# Nanobody variants against a Rieske domain-containing protein

The starting design was a 124-residue nanobody (VHH) modelled against a Rieske domain-containing protein from Hyphomicrobiales.

Target sequence: MTMIDRPWIGIGRIEDIPQLGARRIEAGYMTIGLFRTAGDEVFAIEDKCPHKGGPLSQGIVHDGCVTCPLHNMVISLTTGETQGPDEGTVRTFRTRIQDGEIQLSGEDLAAAANAVRAA

Starting design: EVQLVESGGGLVQPGGSLRLSCAASGFPVSFLSVGWFRQAPGQEREFVALIEGVRGRTDYSDSAKGRFTISRDNAKNTVYLQMNSLKPEDTGVYFCAAVYRRTGVREPEEFDYWGQGTQVTVSS

Modelled complex:
Amino acid sequence: MTMIDRPWIGIGRIEDIPQLGARRIEAGYMTIGLFRTAGDEVFAIEDKCPHKGGPLSQGIVHDGCVTCPLHNMVISLTTGETQGPDEGTVRTFRTRIQDGEIQLSGEDLAAAANAVRAA
Amino acid sequence: EVQLVESGGGLVQPGGSLRLSCAASGFPVSFLSVGWFRQAPGQEREFVALIEGVRGRTDYSDSAKGRFTISRDNAKNTVYLQMNSLKPEDTGVYFCAAVYRRTGVREPEEFDYWGQGTQVTVSS
């Protein structure tokens, strides 16, 4: 039996994401948004605002957060938690950058797929 | 762990068509490199087609170009091989194979997960 660890999965290049901007990944079971801060950190969260499912990737990236374009709900990119009076969370995916390549945790990708299947 | 199950093989006359399916479980296919290989009796496994990456980049062997189309349905976690204009030399066992996403893989040794295969026979 081959022991295959769930590796970090390369999904694109940081230069493909504008600073204070985002890009979408259509994974089938969900849409994932990649967000680049002014400090060139990249965060990955489900591209679905908790309130009405709006595309967070079209929102404003600021101060480690993204503001949903439909209802101005503010979501922390680090925790996926809403900021302020609204309730909800957004699934997050661990990310890293190696030699300009954005990589997502394979473990987190698998966990998200299993959660969607179970729901 | 990734598991792959092929289906859709069978007997077909020259010039006919078949669609093979590779149902994956254990990991989303959008984040894998998934390929089709074939093996005729007494031969080594031969690369046929590949789909890889979130954008679904495809690659084909010279013998498959223009006749076969690889595609995938991420919602069903399934990869397909549409085979048209089949010839007797296409006869063999077709295997689906996968590896965590890496670009440009074509060699069987580069793939970690394999299905059990589905027989395709093209004869008069």

All structures and binding effects here are a prediction model's estimates, presumably sensible but never measured. Numbering is sequential along each chain and follows no antibody scheme.

The nanobody sat on a largely hydrophobic surface. In CDR1, Phe27 lay against target Ile9, Gly106, Leu109 and Ala110, and Phe31 against target Ile9, Ile11, Ile25, Ala27, Tyr29 and Leu109. Between them, Pro28 met target Tyr29, and Ser30 hydrogen-bonded to the backbone of target Ala27. Val54 of CDR2 touched target Ile25. In CDR3, Tyr100 rested on target Ile4, Pro7 and Ile9, while Arg101 hydrogen-bonded to the backbone of target Gly10. This design served as the initial baseline.

## 1. F31Y/Y100N

F31Y/Y100N gave far lower predicted affinity than the baseline. The nanobody could no longer be placed reliably, so its new contacts were unknown. Both changes brought more polar chemistry to positions facing target Ile9 and its hydrophobic neighbours, but this design could not separate their effects.

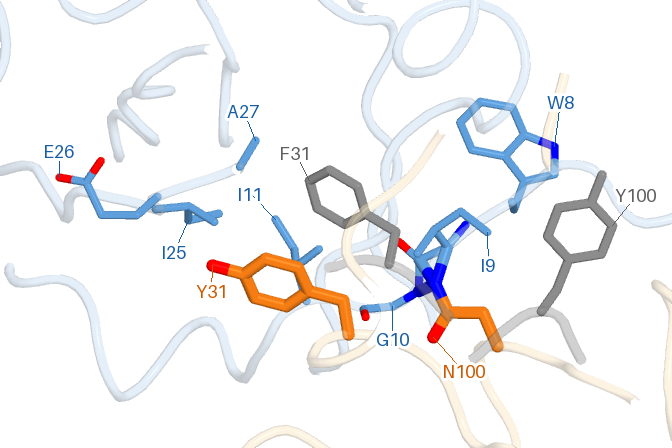
F31Y/Y100N near target Ile9, Ile11 and Ile25, with old side chains gray, new ones orange and target residues blue. These views use one predicted model apiece and draw its polar contacts as dashes; some don't hold up in repeat predictions, and the text doesn't count them.

## 2. Y100R

With Y100R, predicted binding was sharply reduced. The tyrosine had covered target Ile4, Pro7 and Ile9, and the arginine design had no dependable placement. A flexible, charged side chain was probably a poor substitute for a ring on this nonpolar patch.

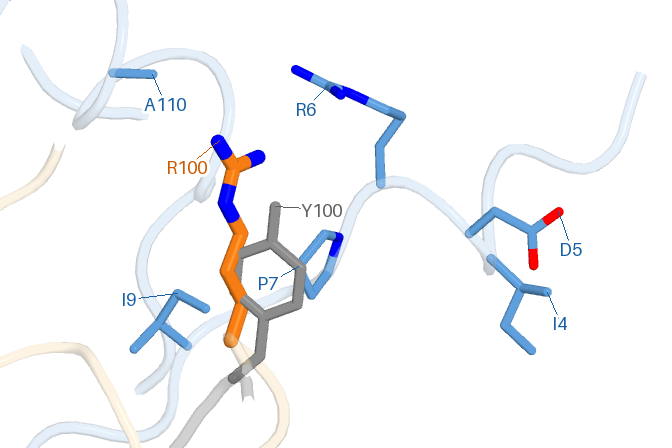
Y100R beside target Ile4, Arg6, Pro7 and Ile9.

## 3. S30G/R101L

S30G/R101L left predicted binding essentially unchanged, and the baseline was kept. The hydrogen bonds to target Ala27 and Gly10 disappeared, and both new residues only grazed the surface. Other gains may have compensated: binder Pro28 reached target Leu109, binder Phe31 reached target Ile32, and framework Asn74 hydrogen-bonded to the backbone of target Glu26.

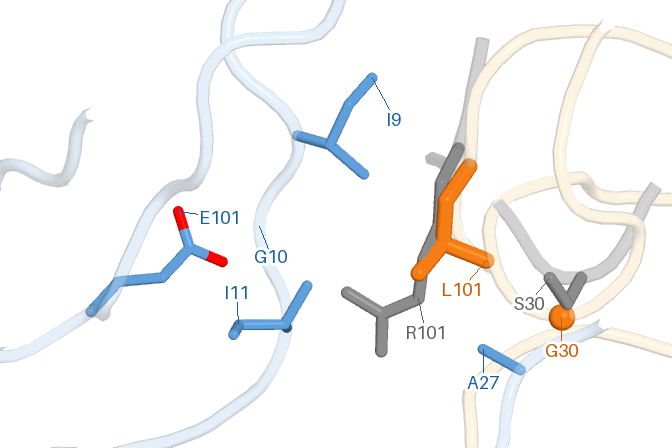
S30G/R101L with target Ile9, Gly10 and Ala27.

## 4. P28I/Y113V

Predicted affinity was lower for P28I/Y113V. Binder Pro28 had contacted target Tyr29, and Tyr113 of CDR3 had brushed target Ile4. Losing either proline's rigidity or tyrosine's reach could have mattered, but the new complex was too uncertain to interpret.

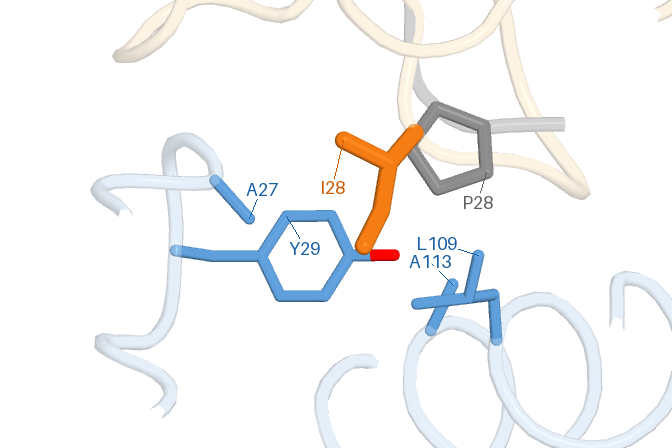
P28I among target Ala27, Tyr29, Leu109 and Ala113.

## 5. Y100W/Y113H

Y100W/Y113H greatly reduced predicted binding. Both CDR3 positions near target Ile4 stayed aromatic, one larger and the other smaller and more polar, yet no trustworthy arrangement emerged. Simply keeping rings at both sites appeared insufficient.

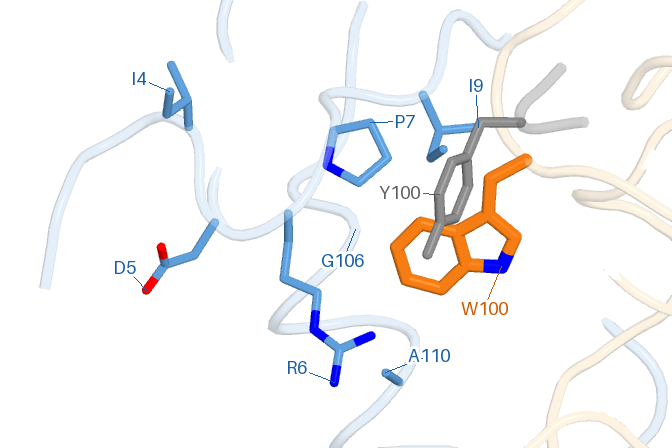
Y100W near target Ile4, Arg6, Pro7 and Ile9.

## 6. Y113D

Y113D alone made predicted affinity much lower. The binding geometry became uncertain, which the tyrosine's faint contact with target Ile4 did not readily explain. A short, charged side chain may have suited that hydrophobic neighbour poorly or disturbed CDR3.

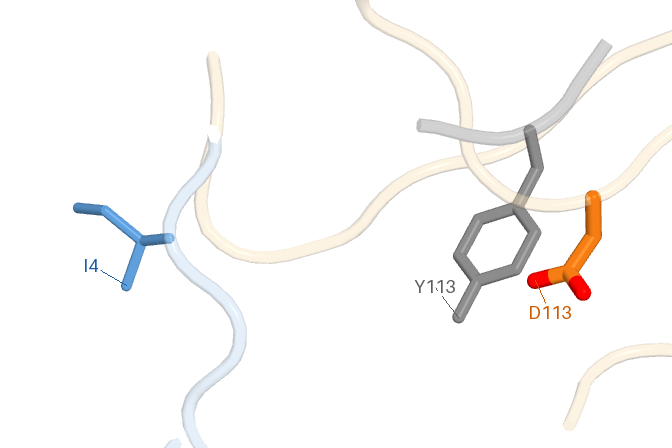
Y113D next to target Ile4.

## 7. F31Y

On its own, F31Y strongly reduced predicted binding. Binder Phe31 had nestled among target Ile9, Ile11, Ile25 and Leu109, and an added hydroxyl was enough to leave the placement unresolved. The likely cost was crowding, or burying a polar group without a partner.

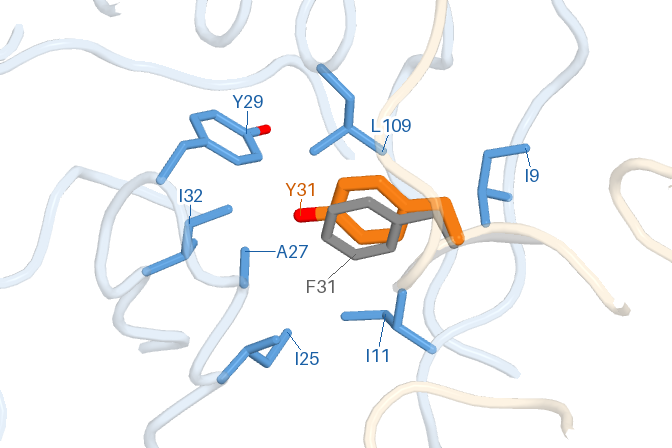
F31Y laid onto the earlier design's pose, among target Ile9, Ile11, Ile25 and Leu109.

## 8. F27L/S30T

The F27L/S30T design had far lower predicted affinity. It removed the ring lying against target Gly106, Leu109 and Ala110, and added a methyl beside the hydroxyl that had bonded to target Ala27. No reliable contacts could be read, and either change could have been responsible.

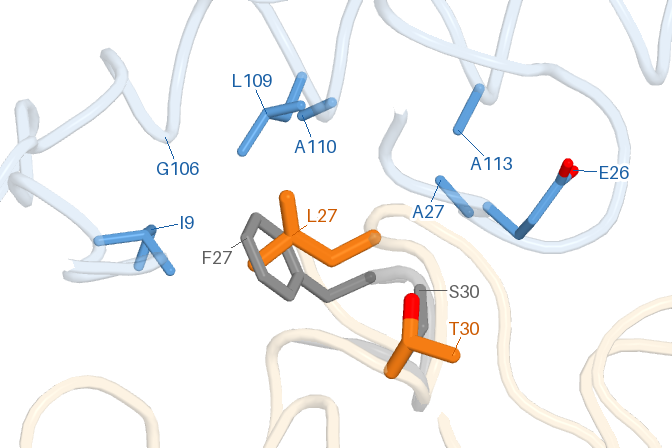
F27L/S30T with target Ala27, Gly106, Leu109 and Ala110.

## 9. R55E/R101Y

R55E/R101Y greatly improved predicted binding, and this design became the baseline. Binder Tyr101 lay against target Gly10 in place of arginine's hydrogen bond, and framework Asn74 gained a hydrogen bond to the backbone of target Glu26. Glycine leaves the backbone exposed, which can suit a flat ring.

Position 55 in CDR2 made no consistent contact before or after. The pair also made the nanobody's net charge more negative, so the gain could not be assigned to the ring alone.

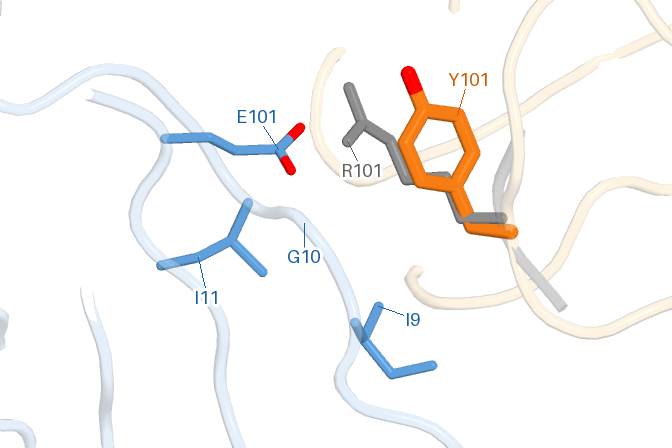
R101Y beside target Ile9, Gly10 and Ile11.

## 10. G26S

After G26S, predicted affinity was far lower than for the new baseline. Binder Gly26 had only skimmed target Ala110, and serine made no lasting contact, so contacts explained little. Glycine may have allowed a CDR1 backbone shape that serine disfavors.

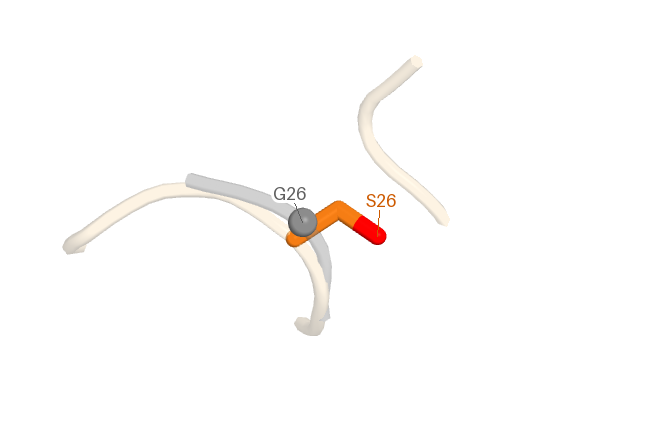
G26S, with no target residue close enough to be drawn.

## 11. P28W

Predicted affinity was higher with P28W, which joined R55E/R101Y in the baseline. Proline had touched target Tyr29 and Ala113. Tryptophan spanned the target stretch from Ala27 to Met30 as well as helix residues Leu109, Ala112 and Ala113, its broad indole plausibly covering surface beyond proline's reach. The backbone of binder Gly26 also gained a hydrogen bond to target Asn114, and binder Tyr101 reached target Ile9.

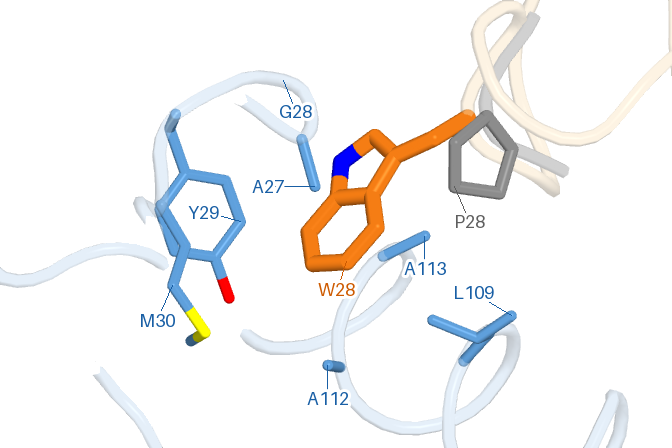
P28W with target Ala27 to Met30, Leu109, Ala112 and Ala113.

## 12. F27I/Y101M

Predicted binding was much reduced by F27I/Y101M. Binder Ile27 kept target Leu109 but lost Gly106 and Ala110, while binder Met101 scarcely reached target Ile9 and Gly10. The hydrogen bonds to target Asn114 and Glu26 vanished, as did the contact between binder Trp28 and target Tyr29. Neither aliphatic side chain reproduced its ring's coverage, though their shares of the loss were unknown.

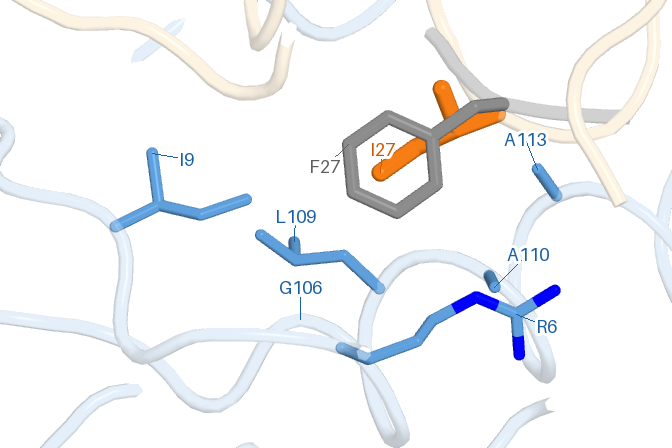
F27I near target Gly106, Leu109 and Ala110.

## 13. D112K

The charge reversal D112K gave much lower predicted affinity. Asp112 of CDR3 had leaned on target Ile4, whereas lysine found no stable partner. Binder Trp28 gained a hydrogen bond to the backbone of target Leu109 but lost target Gly28, and the bonds to target Asn114 and Glu26 broke. These distant effects suggested a shift in how the nanobody sat.

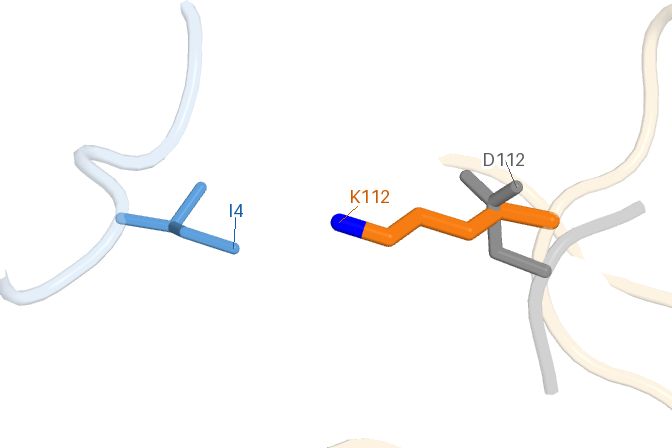
D112K beside target Ile4.

## 14. Y113R

Y113R reduced predicted binding. Tyrosine had rested against target Ile4, while arginine instead contacted target Met3 and hydrogen-bonded to the backbone of target Thr2. Binder Trp28 also lost target Gly28. The new contacts, at a possibly mobile chain end, apparently did not make up for those lost.

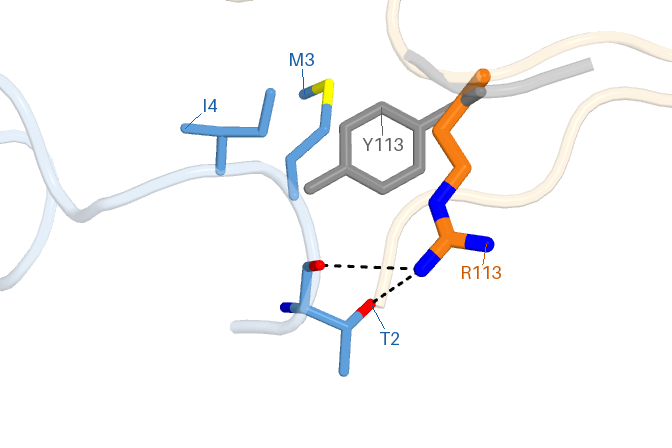
Y113R with target Thr2, Met3 and Ile4.

## 15. W28P/S30V

For W28P/S30V, predicted affinity was lower. Of tryptophan's partners, the restored proline kept only target Tyr29, and the hydrogen bond to target Asn114 was lost. Binder Val30 met target Ala27 more fully than serine had, and binder Phe31 gained target Ile32, but binder Glu55 came near the like-charged target Asp16. The result agreed with design 11 on the value of tryptophan, leaving valine's own effect unresolved.

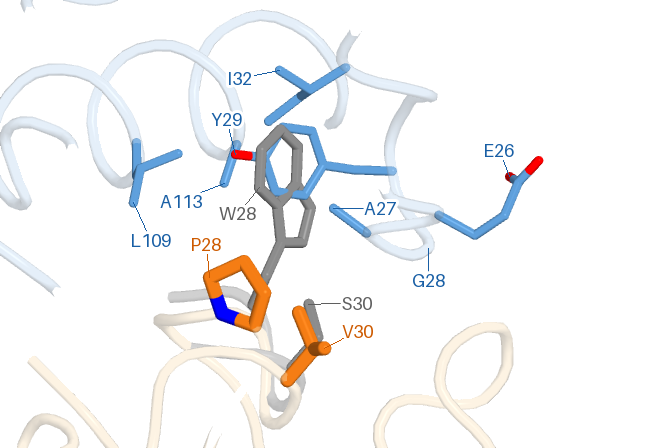
W28P/S30V near target Ala27, Tyr29, Leu109 and Ala113.

## 16. F27Y

F27Y left predicted binding greatly reduced. Tyrosine retained target Leu109 and Ala110 and exchanged close packing with target Gly106 for a hydrogen bond to its backbone. Meanwhile, binder Val54 lost target Ile25. Making room for the hydroxyl may have displaced the nanobody at a cost the new bond could not repay.

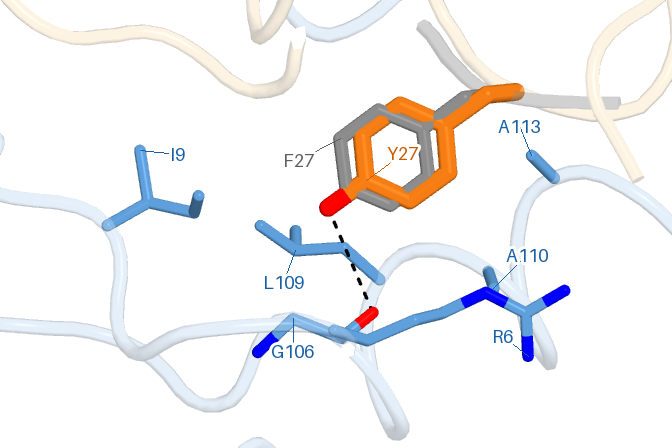
F27Y beside target Gly106, Leu109 and Ala110.

## The final design

Design 11 was the best overall. It carried P28W/R55E/R101Y, with a confidently modelled interface and far higher predicted affinity than the start.

Final sequence: EVQLVESGGGLVQPGGSLRLSCAASGFWVSFLSVGWFRQAPGQEREFVALIEGVEGRTDYSDSAKGRFTISRDNAKNTVYLQMNSLKPEDTGVYFCAAVYYRTGVREPEEFDYWGQGTQVTVSS

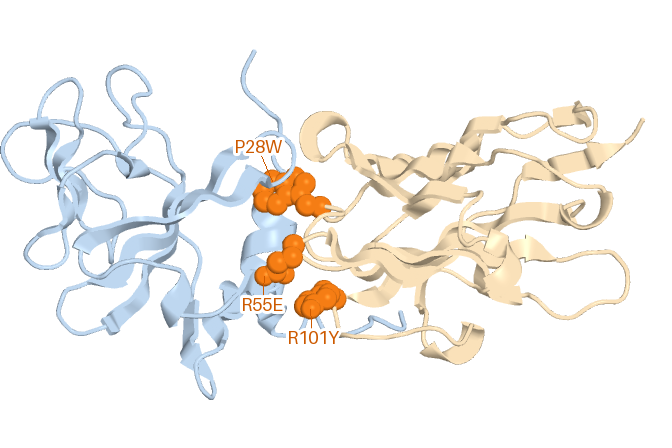
The whole final complex, with the target pale blue, the binder pale orange and the P28W/R55E/R101Y side chains as orange spheres.

## What this target wants from a binder

The predictions favored broad aromatic coverage of the target's hydrophobic strands and helix. In CDR1, that meant Phe27 against target Gly106, Leu109 and Ala110, Phe31 among target Ile9, Ile11 and Ile25, and a large Trp28 bridging the target's Tyr29 loop and helix. Glycine was preferred at binder position 26, while binder Val54 and Asn74 supplied supporting contacts.

In CDR3, they favored Tyr100, which finally covered target Ile4, Pro7 and Ile9 and hydrogen-bonded to target Arg6, along with binder Asp112 and Tyr113 beside target Ile4. Binder Tyr101 over target Ile9 and Gly10 was favored together with binder Glu55, although their contributions were never separated.

The predictions argued against adding a hydroxyl to either CDR1 phenylalanine, placing charge at binder positions 100 or 113, reversing the charge at 112, or trading interface rings for aliphatic side chains. An extra hydrogen bond did not improve predicted binding when it came at the expense of existing packing.